Biochemist: The target is a bacterial putative Zn-dependent hydrolase of the beta-lactamase fold.

Target sequence: MALPMDITFISGQTFKIKGRTGITLTDPIGPTIESLNGEKKTFTGPGEYEVSGISIIGISTDDGTLFIYEVDGLRICHVGNLKKKLPENKLSFIGDIDILLTSIGPETIEIIQQIESYYVIPFDYESQEQLDKFLKDSGLTVEKMSKFSLKKEEIIEESSAQVIVLEKN

Starting binder: VKIVTKKQFLEIMAERAEEIGSERLRELAEEVAERYEKHGMYGEELTFIYEGTGKEVVPKVIFISEEEAQ

Folding the sequences together gives this model.
């Protein structure tokens, strides 16, 4: 049986995504890929990066670079500092997203609706009150945990989105 | 930064793929170029890094359409 892909929260906007061939960190400056031999490489800006069986696509937005990680067949979108809805060409370019990692802001609900992922993981919220308001406004089912594990085959198509609040530890 | 059409990008990437002996790099280049063209990603920056070299395969490029290149 294949092992699941794991996501854990590190700090700020940084998550650790562990796949069967490597690990990547979603650092603010750009993704860092750690190969199984411990070698690390950081990539910045828009581009196409394929290292250690992990594929990463970066595209520019008005607010910086948005990254899409493909790990173990799962597509994970980290919006970076995105503040506004995506234009249609970029939305079509990013395609299907299984897991959305997003900050909380005025257009976050609209961005979630644009991307239509199965899972939404908020980051970098300033307070519990901000998070609670977002959770309430989203109207989505919420689950809290310290590690999110998923296999591609576990996704139930046509299911409504779910918010996963990842807590440190 | 280098401004390229799809054809120019693929010529650069084919040359790099031959230099490192990687058919996978050539396949990726074709997939990337097609994706940019299909979704109208003209004027967008692209940096391409492939593990086989550990370095940037091409300098940062910006795609333009064939019409803009005329």
């Amino acid at each position: 049986m294949a092992l699941p892909m794991d996501i854990t929260f590190i700090s700020g906007q940084t998550f650790k995504i562990k796949g069967r061939t490597g690990i990547t960190l979603t650092d603010p400056i750009g993704p860092t890929i750690e190969s199984l031999n411990g070698e690390k490489k950081t990539f910045t800006g828009p581009g196409e990066y394929e290292v250690s069986g992990i594929s990463i696509i970066g595209i520019s937005t008005d607010d910086g670079t948005l990254f899409i990680y493909e790990v173990d067949g799962l597509r994970i979108c980290h919006v970076g500092n995105l503040k506004k809805k995506l234009p249609e060409n970029k939305l079509s370019f990013i395609g299907d997203i299984d897991i959305l990692l997003t900050s909380i802001g005025p257009e976050t609900i609209e961005i979630i609706q644009q991307i239509e992922s199965y899972y939404v993981i908020p980051f970098d919220y300033e307070s519990q009150e901000q998070l609670d308001k977002f959770l309430k406004d989203s109207g989505l089912t919420v689950e809290k945990m310290s590690k999110f594990s998923l296999k591609k085959e576990e996704i139930i198509e046509e299911s409504s989105a779910q918010v996963i609040v990842l807590e440190k530890n | 930064v280098k401004i390229v059409t799809k054809k120019q990008f693929l010529e650069i990437m084919a040359e790099r793929a031959e230099e490192i002996g990687s058919e996978r790099l050539r396949e990726l280049a074709e997939e990337v170029a097609e994706r940019y063209e299909k979704h109208g990603m003209y004027g967008e920056e692209l940096t391409f890094i492939y593990e086989g070299t550990g370095k940037e395969v091409v300098p940062k490029v910006i795609f333009i359409s064939e019409e803009e290149a005329q």

Structural biologist: All the structures and shifts in binding we discuss come from computation, not measurement.

Biochemist: The first round gives the binder alanine in place of Tyr36 and aspartate in place of Glu44. What happens?

Structural biologist: Tyr36, in helix 2, rests against target Phe93, while loop residue Glu44 hydrogen-bonds to target Ser60 and forms a salt bridge with Lys90. The pair is strongly disfavored by the calculation, and no reliable binding mode emerges. Both shorter side chains may fall out of reach. The starting binder remains the template, our best design so far.

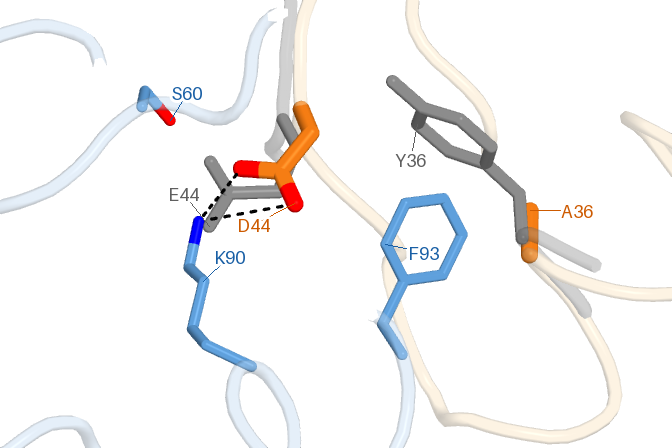
Alanine in place of Tyr36 and aspartate in place of Glu44, with old side chains gray, new ones orange and target Ser60, Lys90 and Phe93 blue. Only one of the repeated predictions is pictured each time, with dashes for its possible hydrogen bonds; only those that persist from model to model count as bonds in the text.

Biochemist: What about aspartate in place of Arg35 and tyrosine in place of Phe48?

Structural biologist: Arg35, in helix 2, pairs with target Glu48 and touches Phe93; Phe48, in strand 2, leans on that same glutamate. This variant underperforms in silico, with its placement uncertain. An acid facing target Glu48 probably turns attraction into repulsion.

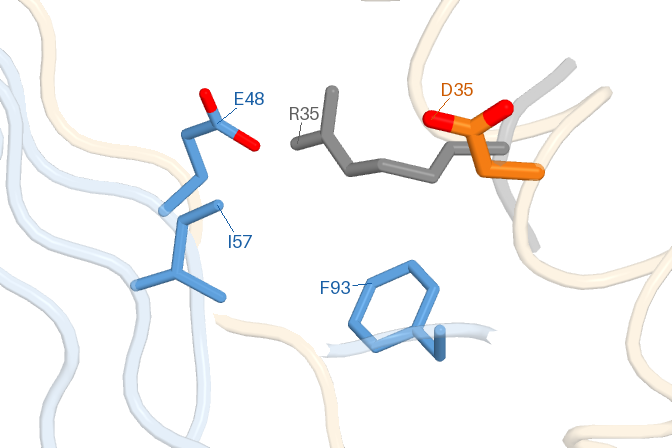
Aspartate in place of Arg35, with target Glu48, Ile57 and Phe93.

Biochemist: And tyrosine in place of both Leu28 and Arg35?

Structural biologist: Leu28, also in helix 2, touches target Glu50, and Arg35 bridges to Glu48. The edits are predicted to weaken binding greatly. The new contacts are unclear, but tyrosine cannot supply arginine's charge.

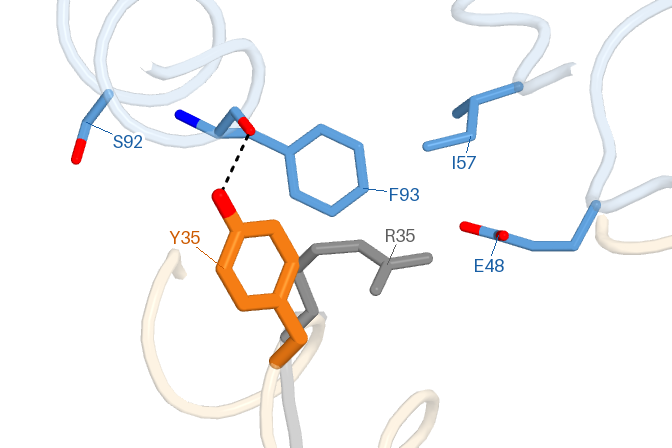
Tyrosine in place of Arg35, with target Glu48 and Phe93.

Biochemist: Next, alanine in place of His39 and arginine in place of Glu51?

Structural biologist: His39, in helix 2, hydrogen-bonds to target Ser92 and touches Phe93. Loop residue Glu51 hydrogen-bonds to the target backbone at Glu50 and Ser52. The combination is disfavored by the calculation and cannot be placed reliably, perhaps because it disturbs both patches.

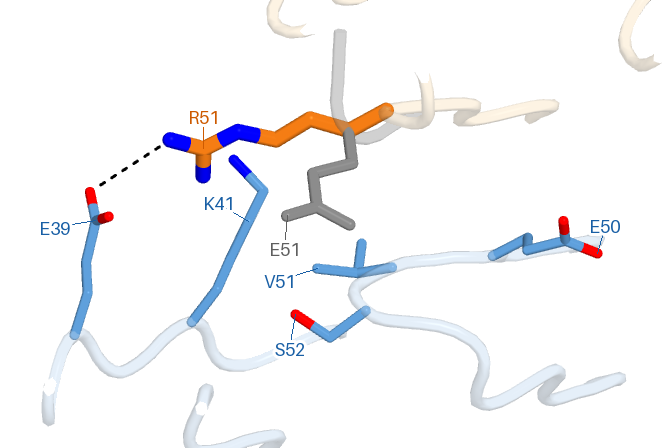
Arginine in place of Glu51, with target Lys41, Glu50, Val51 and Ser52.

Biochemist: How about leucine in place of Tyr36, with valine in place of both His39 and Glu51?

Structural biologist: The two rings meet target Phe93, and Glu51 lies against target Val51. This design underperforms badly in silico, leaving no trustworthy complex. Losing aromatic contact and polar groups together may be the cause.

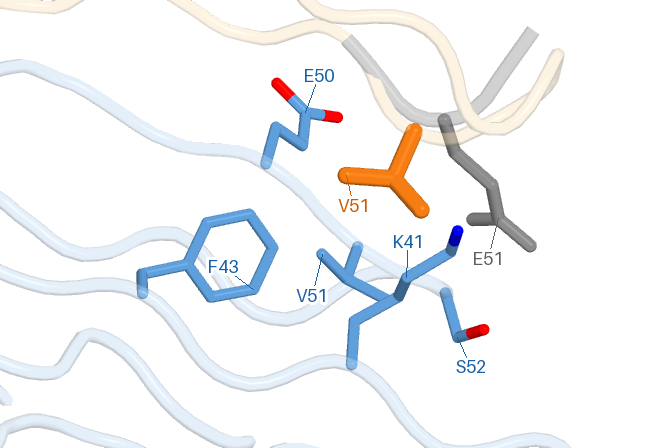
Valine in place of Glu51, with target Glu50, Val51 and Ser52.

Biochemist: Asparagine in place of His39 and proline in place of Leu46?

Structural biologist: His39 meets target Ser92 and Phe93; Leu46, in strand 2, covers target Gly47 and Glu48. These edits are predicted to weaken binding sharply, and the geometry is unresolved. Strand 2 pairs with the target's backbone, an arrangement proline could distort.

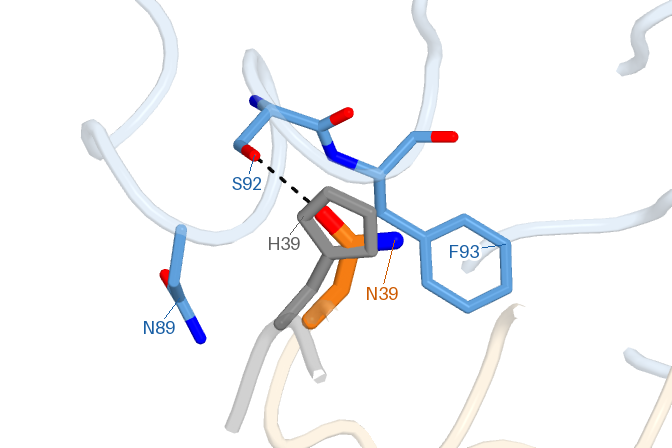
Asparagine in place of His39, with target Asn89, Ser92 and Phe93.

Biochemist: What of alanine in place of His39 with lysine in place of Ile49?

Structural biologist: Besides the histidine at target Ser92, this removes a strand 2 side chain nestled against target Phe43 and Tyr49. It underperforms in silico, without a dependable pose. That aromatic patch probably accommodates a charge poorly.

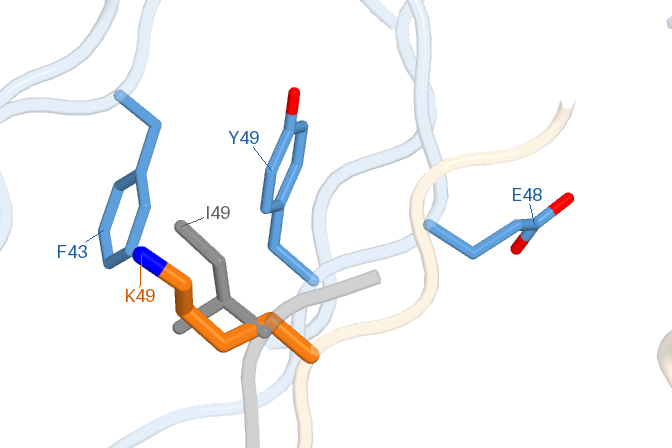
Lysine in place of Ile49, with target Phe43, Glu48 and Tyr49.

Biochemist: Then tryptophan in place of Tyr36 and histidine in place of Phe48?

Structural biologist: The originals touch target Phe93 and Glu48, respectively. Predicted binding is about unchanged, so the template stays. Trp36 still meets Phe93 and hydrogen-bonds to target Glu48. His48 pairs with that glutamate's backbone while binder Thr47 loses its bond there, so gains and losses may cancel.

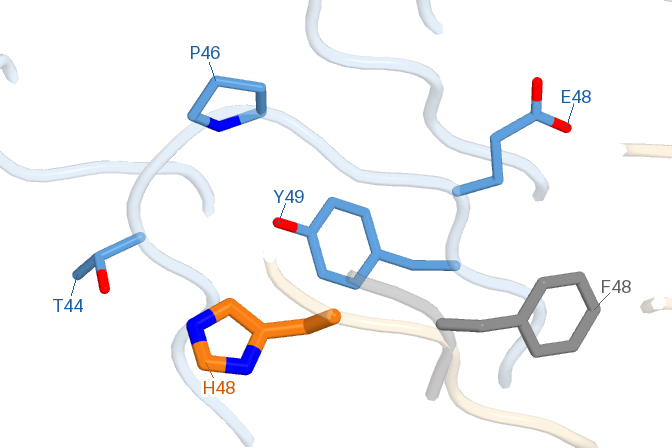
Histidine in place of Phe48, with target Glu48 and Tyr49.

Biochemist: And phenylalanine in place of Leu46, plus aspartate in place of Gly54?

Structural biologist: Leu46 covers target Gly47 and Glu48, and loop residue Gly54 grazes target Lys41. The calculation shows no real preference, and neither edit is kept. Phe46 covers the same residues and Asp54 finds no lasting partner, which may explain the tie.

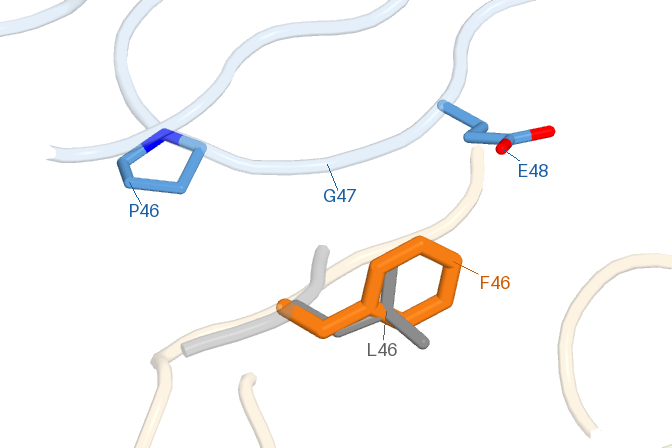
Phenylalanine in place of Leu46, with target Pro46, Gly47 and Glu48.

Biochemist: What follows from glutamate in place of Arg35 and leucine in place of Tyr50?

Structural biologist: Arg35 pairs with target Glu48, whereas the binder's loop residue Tyr50 only brushes target Glu50. The variant is heavily disfavored by the calculation. Its pose is uncertain, but like charges are again a plausible cause.

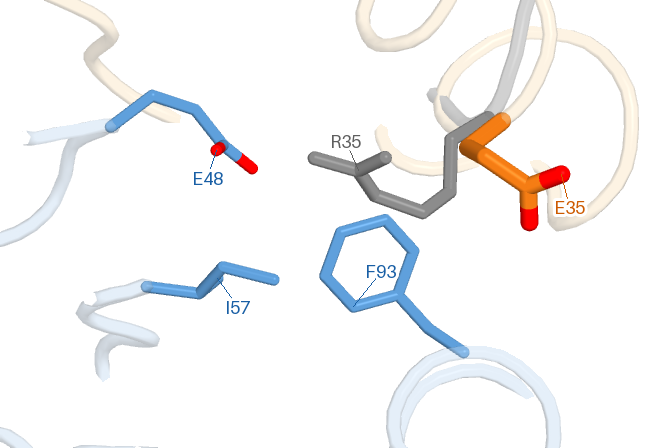
Glutamate in place of Arg35, with target Glu48, Ile57 and Phe93.

Biochemist: Tryptophan in place of Arg35 and lysine in place of Met41?

Structural biologist: Arg35 supplies that salt bridge, and loop residue Met41 lies against target Ile59, Lys90 and Phe93. This pair underperforms severely in silico, with no convincing fit. It removes the bridge and may push a charge into a largely greasy patch.

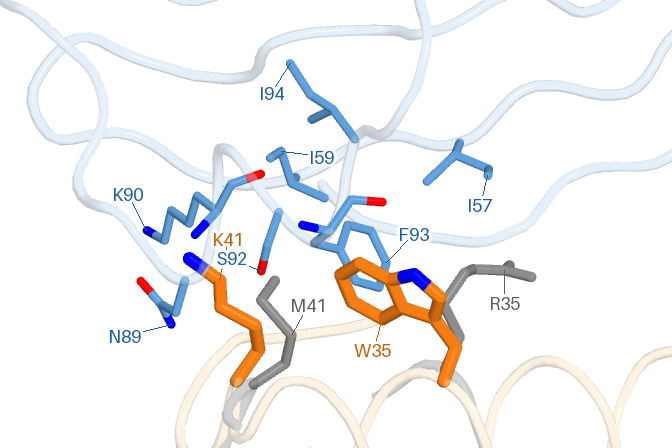
Tryptophan in place of Arg35 and lysine in place of Met41, overlaid on the template's pose with target Ile59, Lys90 and Phe93.

Biochemist: How about isoleucine in place of His39 and valine in place of Ile49?

Structural biologist: His39 contacts target Ser92 and Phe93, and Ile49 contacts target Phe43 and Tyr49. The edits are predicted to strengthen binding greatly, and both enter the template. Ile39 loses Ser92 but keeps Phe93 and makes a backbone hydrogen bond to target Asn89. Val49 retains the old contacts, and binder Tyr36 gains a hydrogen bond to target Glu48. The helix may settle more favorably, though neither edit can take sole credit.

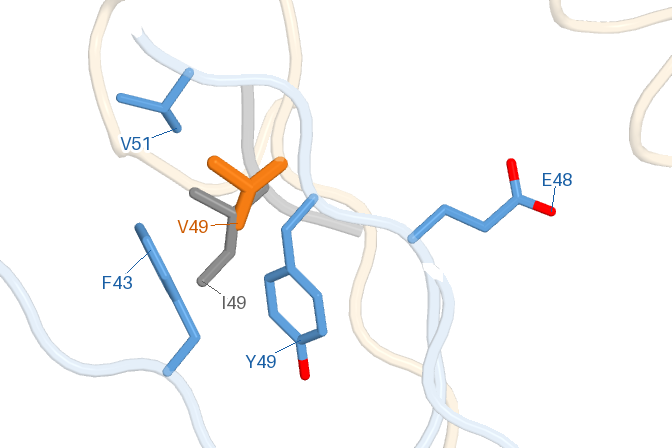
Valine in place of Ile49, with target Phe43 and Tyr49.

Biochemist: Next, leucine in place of both Arg24 and Ile39, with alanine in place of Glu44?

Structural biologist: Arg24, in helix 2, forms a salt bridge with target Glu50; Ile39 touches target Phe93, and Glu44 bonds to target Ser60. The set is strongly disfavored by the calculation and has no clear docking position. Removing those polar groups is a likely cost.

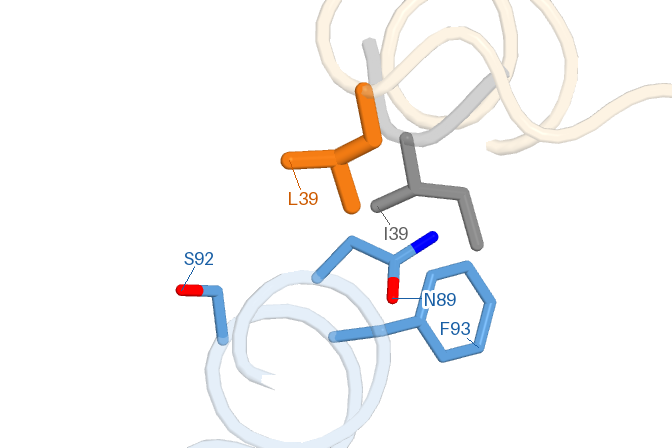
Leucine in place of Ile39, overlaid on the template's pose with target Asn89, Ser92 and Phe93.

Biochemist: Arginine in place of Tyr36 and isoleucine in place of Glu44?

Structural biologist: Tyr36 now engages target Glu48 and Phe93, while Glu44 reaches Ser60. In silico, the variant underperforms by a wide margin. Its contacts are unresolved, but arginine may substitute poorly for the ring, and isoleucine's side chain cannot hydrogen-bond.

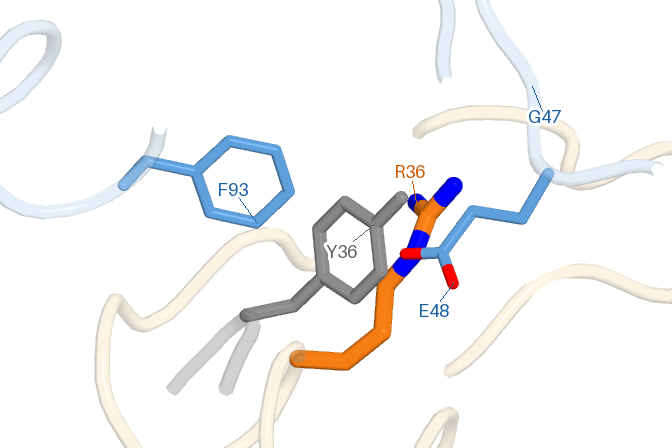
Arginine in place of Tyr36, with target Gly47, Glu48 and Phe93.

Biochemist: What about histidine in place of Arg24 and lysine in place of Tyr50?

Structural biologist: Arg24 pairs with target Glu50. In this template, binder Tyr50 touches that residue too and hydrogen-bonds to target Glu48. The edits are predicted to weaken binding markedly, with no reliable pose. Positive charge alone may not be enough near these glutamates.

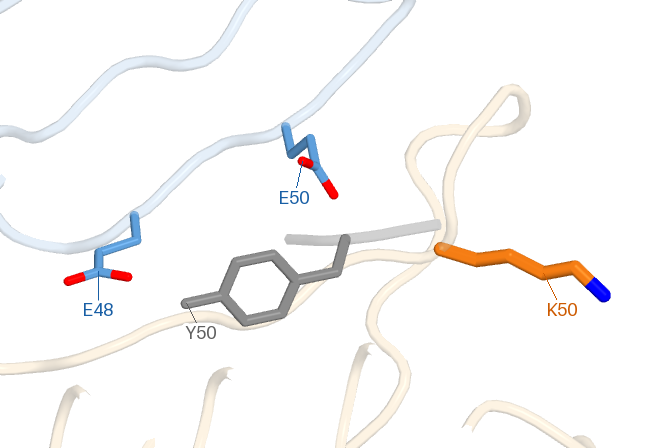
Lysine in place of Tyr50, overlaid on the template's pose with target Glu48 and Glu50.

Biochemist: And alanine in place of Tyr36 with threonine in place of Lys60?

Structural biologist: Tyr36 spans target Glu48 and Phe93; Lys60, in strand 3, has no persistent target partner. This round is strongly disfavored by the calculation, and the complex is ill-defined. The missing ring is the likelier cause, though its effect isn't isolated.

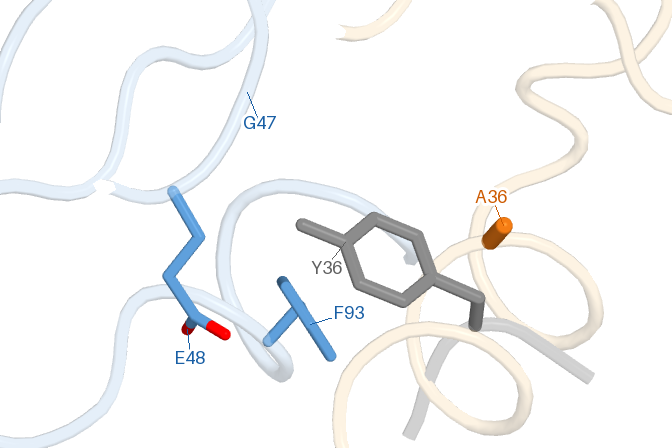
Alanine in place of Tyr36, with target Gly47, Glu48 and Phe93.

Biochemist: Then histidine in place of Ile39, glutamine in place of Leu46 and isoleucine in place of Gly52?

Structural biologist: Ile39 meets target Asn89 and Phe93, Leu46 covers target Pro46 and Gly47, and loop residue Gly52 skims target Glu50 through Ser52. This design outperforms the template in silico and replaces it. His39 regains the hydrogen bond to Ser92, Gln46 bonds to the backbone of Gly47, and binder Glu51 gains a salt bridge to target Lys41. Ile52 makes no lasting contact. The added polar contacts may outweigh those lost by binder Glu44 and Tyr50.

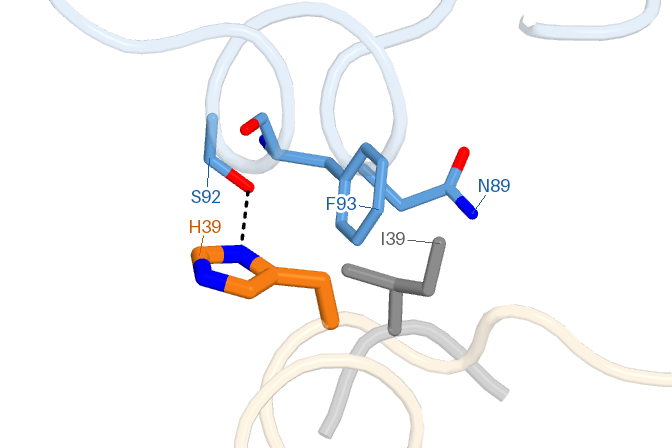
Histidine in place of Ile39, with target Asn89, Ser92 and Phe93.

Biochemist: Asparagine in place of Tyr36 and tryptophan in place of Met41?

Structural biologist: Both originals touch target Phe93, and Tyr36 also bonds to Glu48. The pair is predicted to weaken binding greatly. Trp41 reaches target Ile59 and Phe93, but Asn36 hardly meets Phe93, and binder Gly40 and Gln46 lose hydrogen bonds. Added bulk in the loop apparently cannot make up for the helix's missing ring.

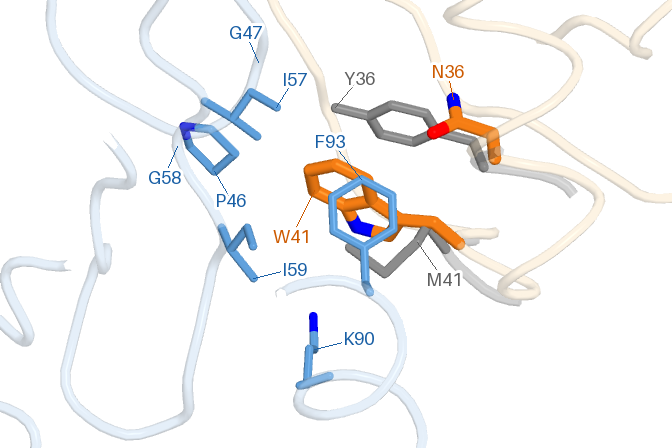
Asparagine in place of Tyr36 and tryptophan in place of Met41, with target Ile59 and Phe93.

Biochemist: How about lysine in place of Glu30 and isoleucine in place of Val49?

Structural biologist: Glu30, in helix 2, has no stable target contact; Val49 sits against target Phe43 and Tyr49. The pair is favored by the calculation and joins the template. Ile49 keeps the same partners and Lys30 finds none, while binder Glu44 and Tyr50 regain hydrogen bonds to target Ser60 and Glu48. Salt bridges to target Lys41 and Lys90 disappear, so the contacts don't clearly explain the gain.

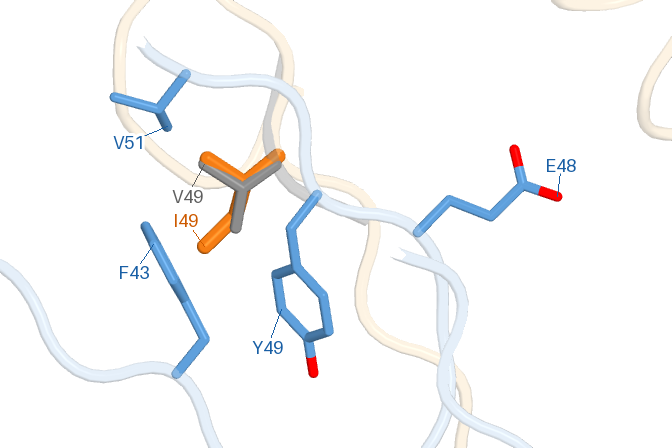
Isoleucine in place of Val49, with target Phe43 and Tyr49.

Biochemist: Which design comes out best overall?

Structural biologist: That latest template, which far outperforms the start in silico: VKIVTKKQFLEIMAERAEEIGSERLRELAKEVAERYEKHGMYGEEQTFIYEITGKEVVPKVIFISEEEAQ

It carries lysine in place of Glu30, glutamine in place of Leu46 and isoleucine in place of Gly52. His39 and Ile49 are back as they began.

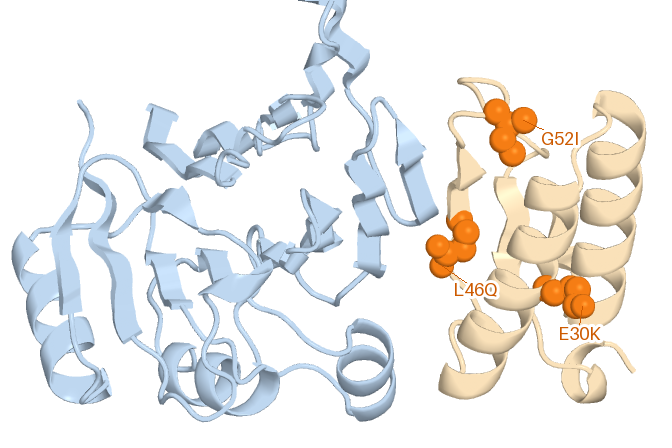
The final complex, with the target pale blue, the binder pale orange and side chains that differ from the start as orange spheres.

Biochemist: So what does this target want from a binder?

Structural biologist: The predictions favor a binder strand paired with the target backbone at Pro46, Glu48 and Glu50, with isoleucine or valine at binder position 49 against target Phe43 and Tyr49. Binder position 46 accepts leucine, phenylalanine or glutamine.

On the binder's helix, they favor Arg24 and Arg35 opposite target Glu50 and Glu48, plus an aromatic ring at 36 and histidine or isoleucine at 39 against target Phe93. In its loops, they favor keeping the hydrophobic Met41 and the hydrogen-bonding Glu44, Tyr50 and Glu51.

They disfavor acids or aromatics at binder position 35, nonaromatic residues at 36, proline at 46, and lysine at 41, 49 or 50. Because the edits always come in groups, each single-position preference remains an inference.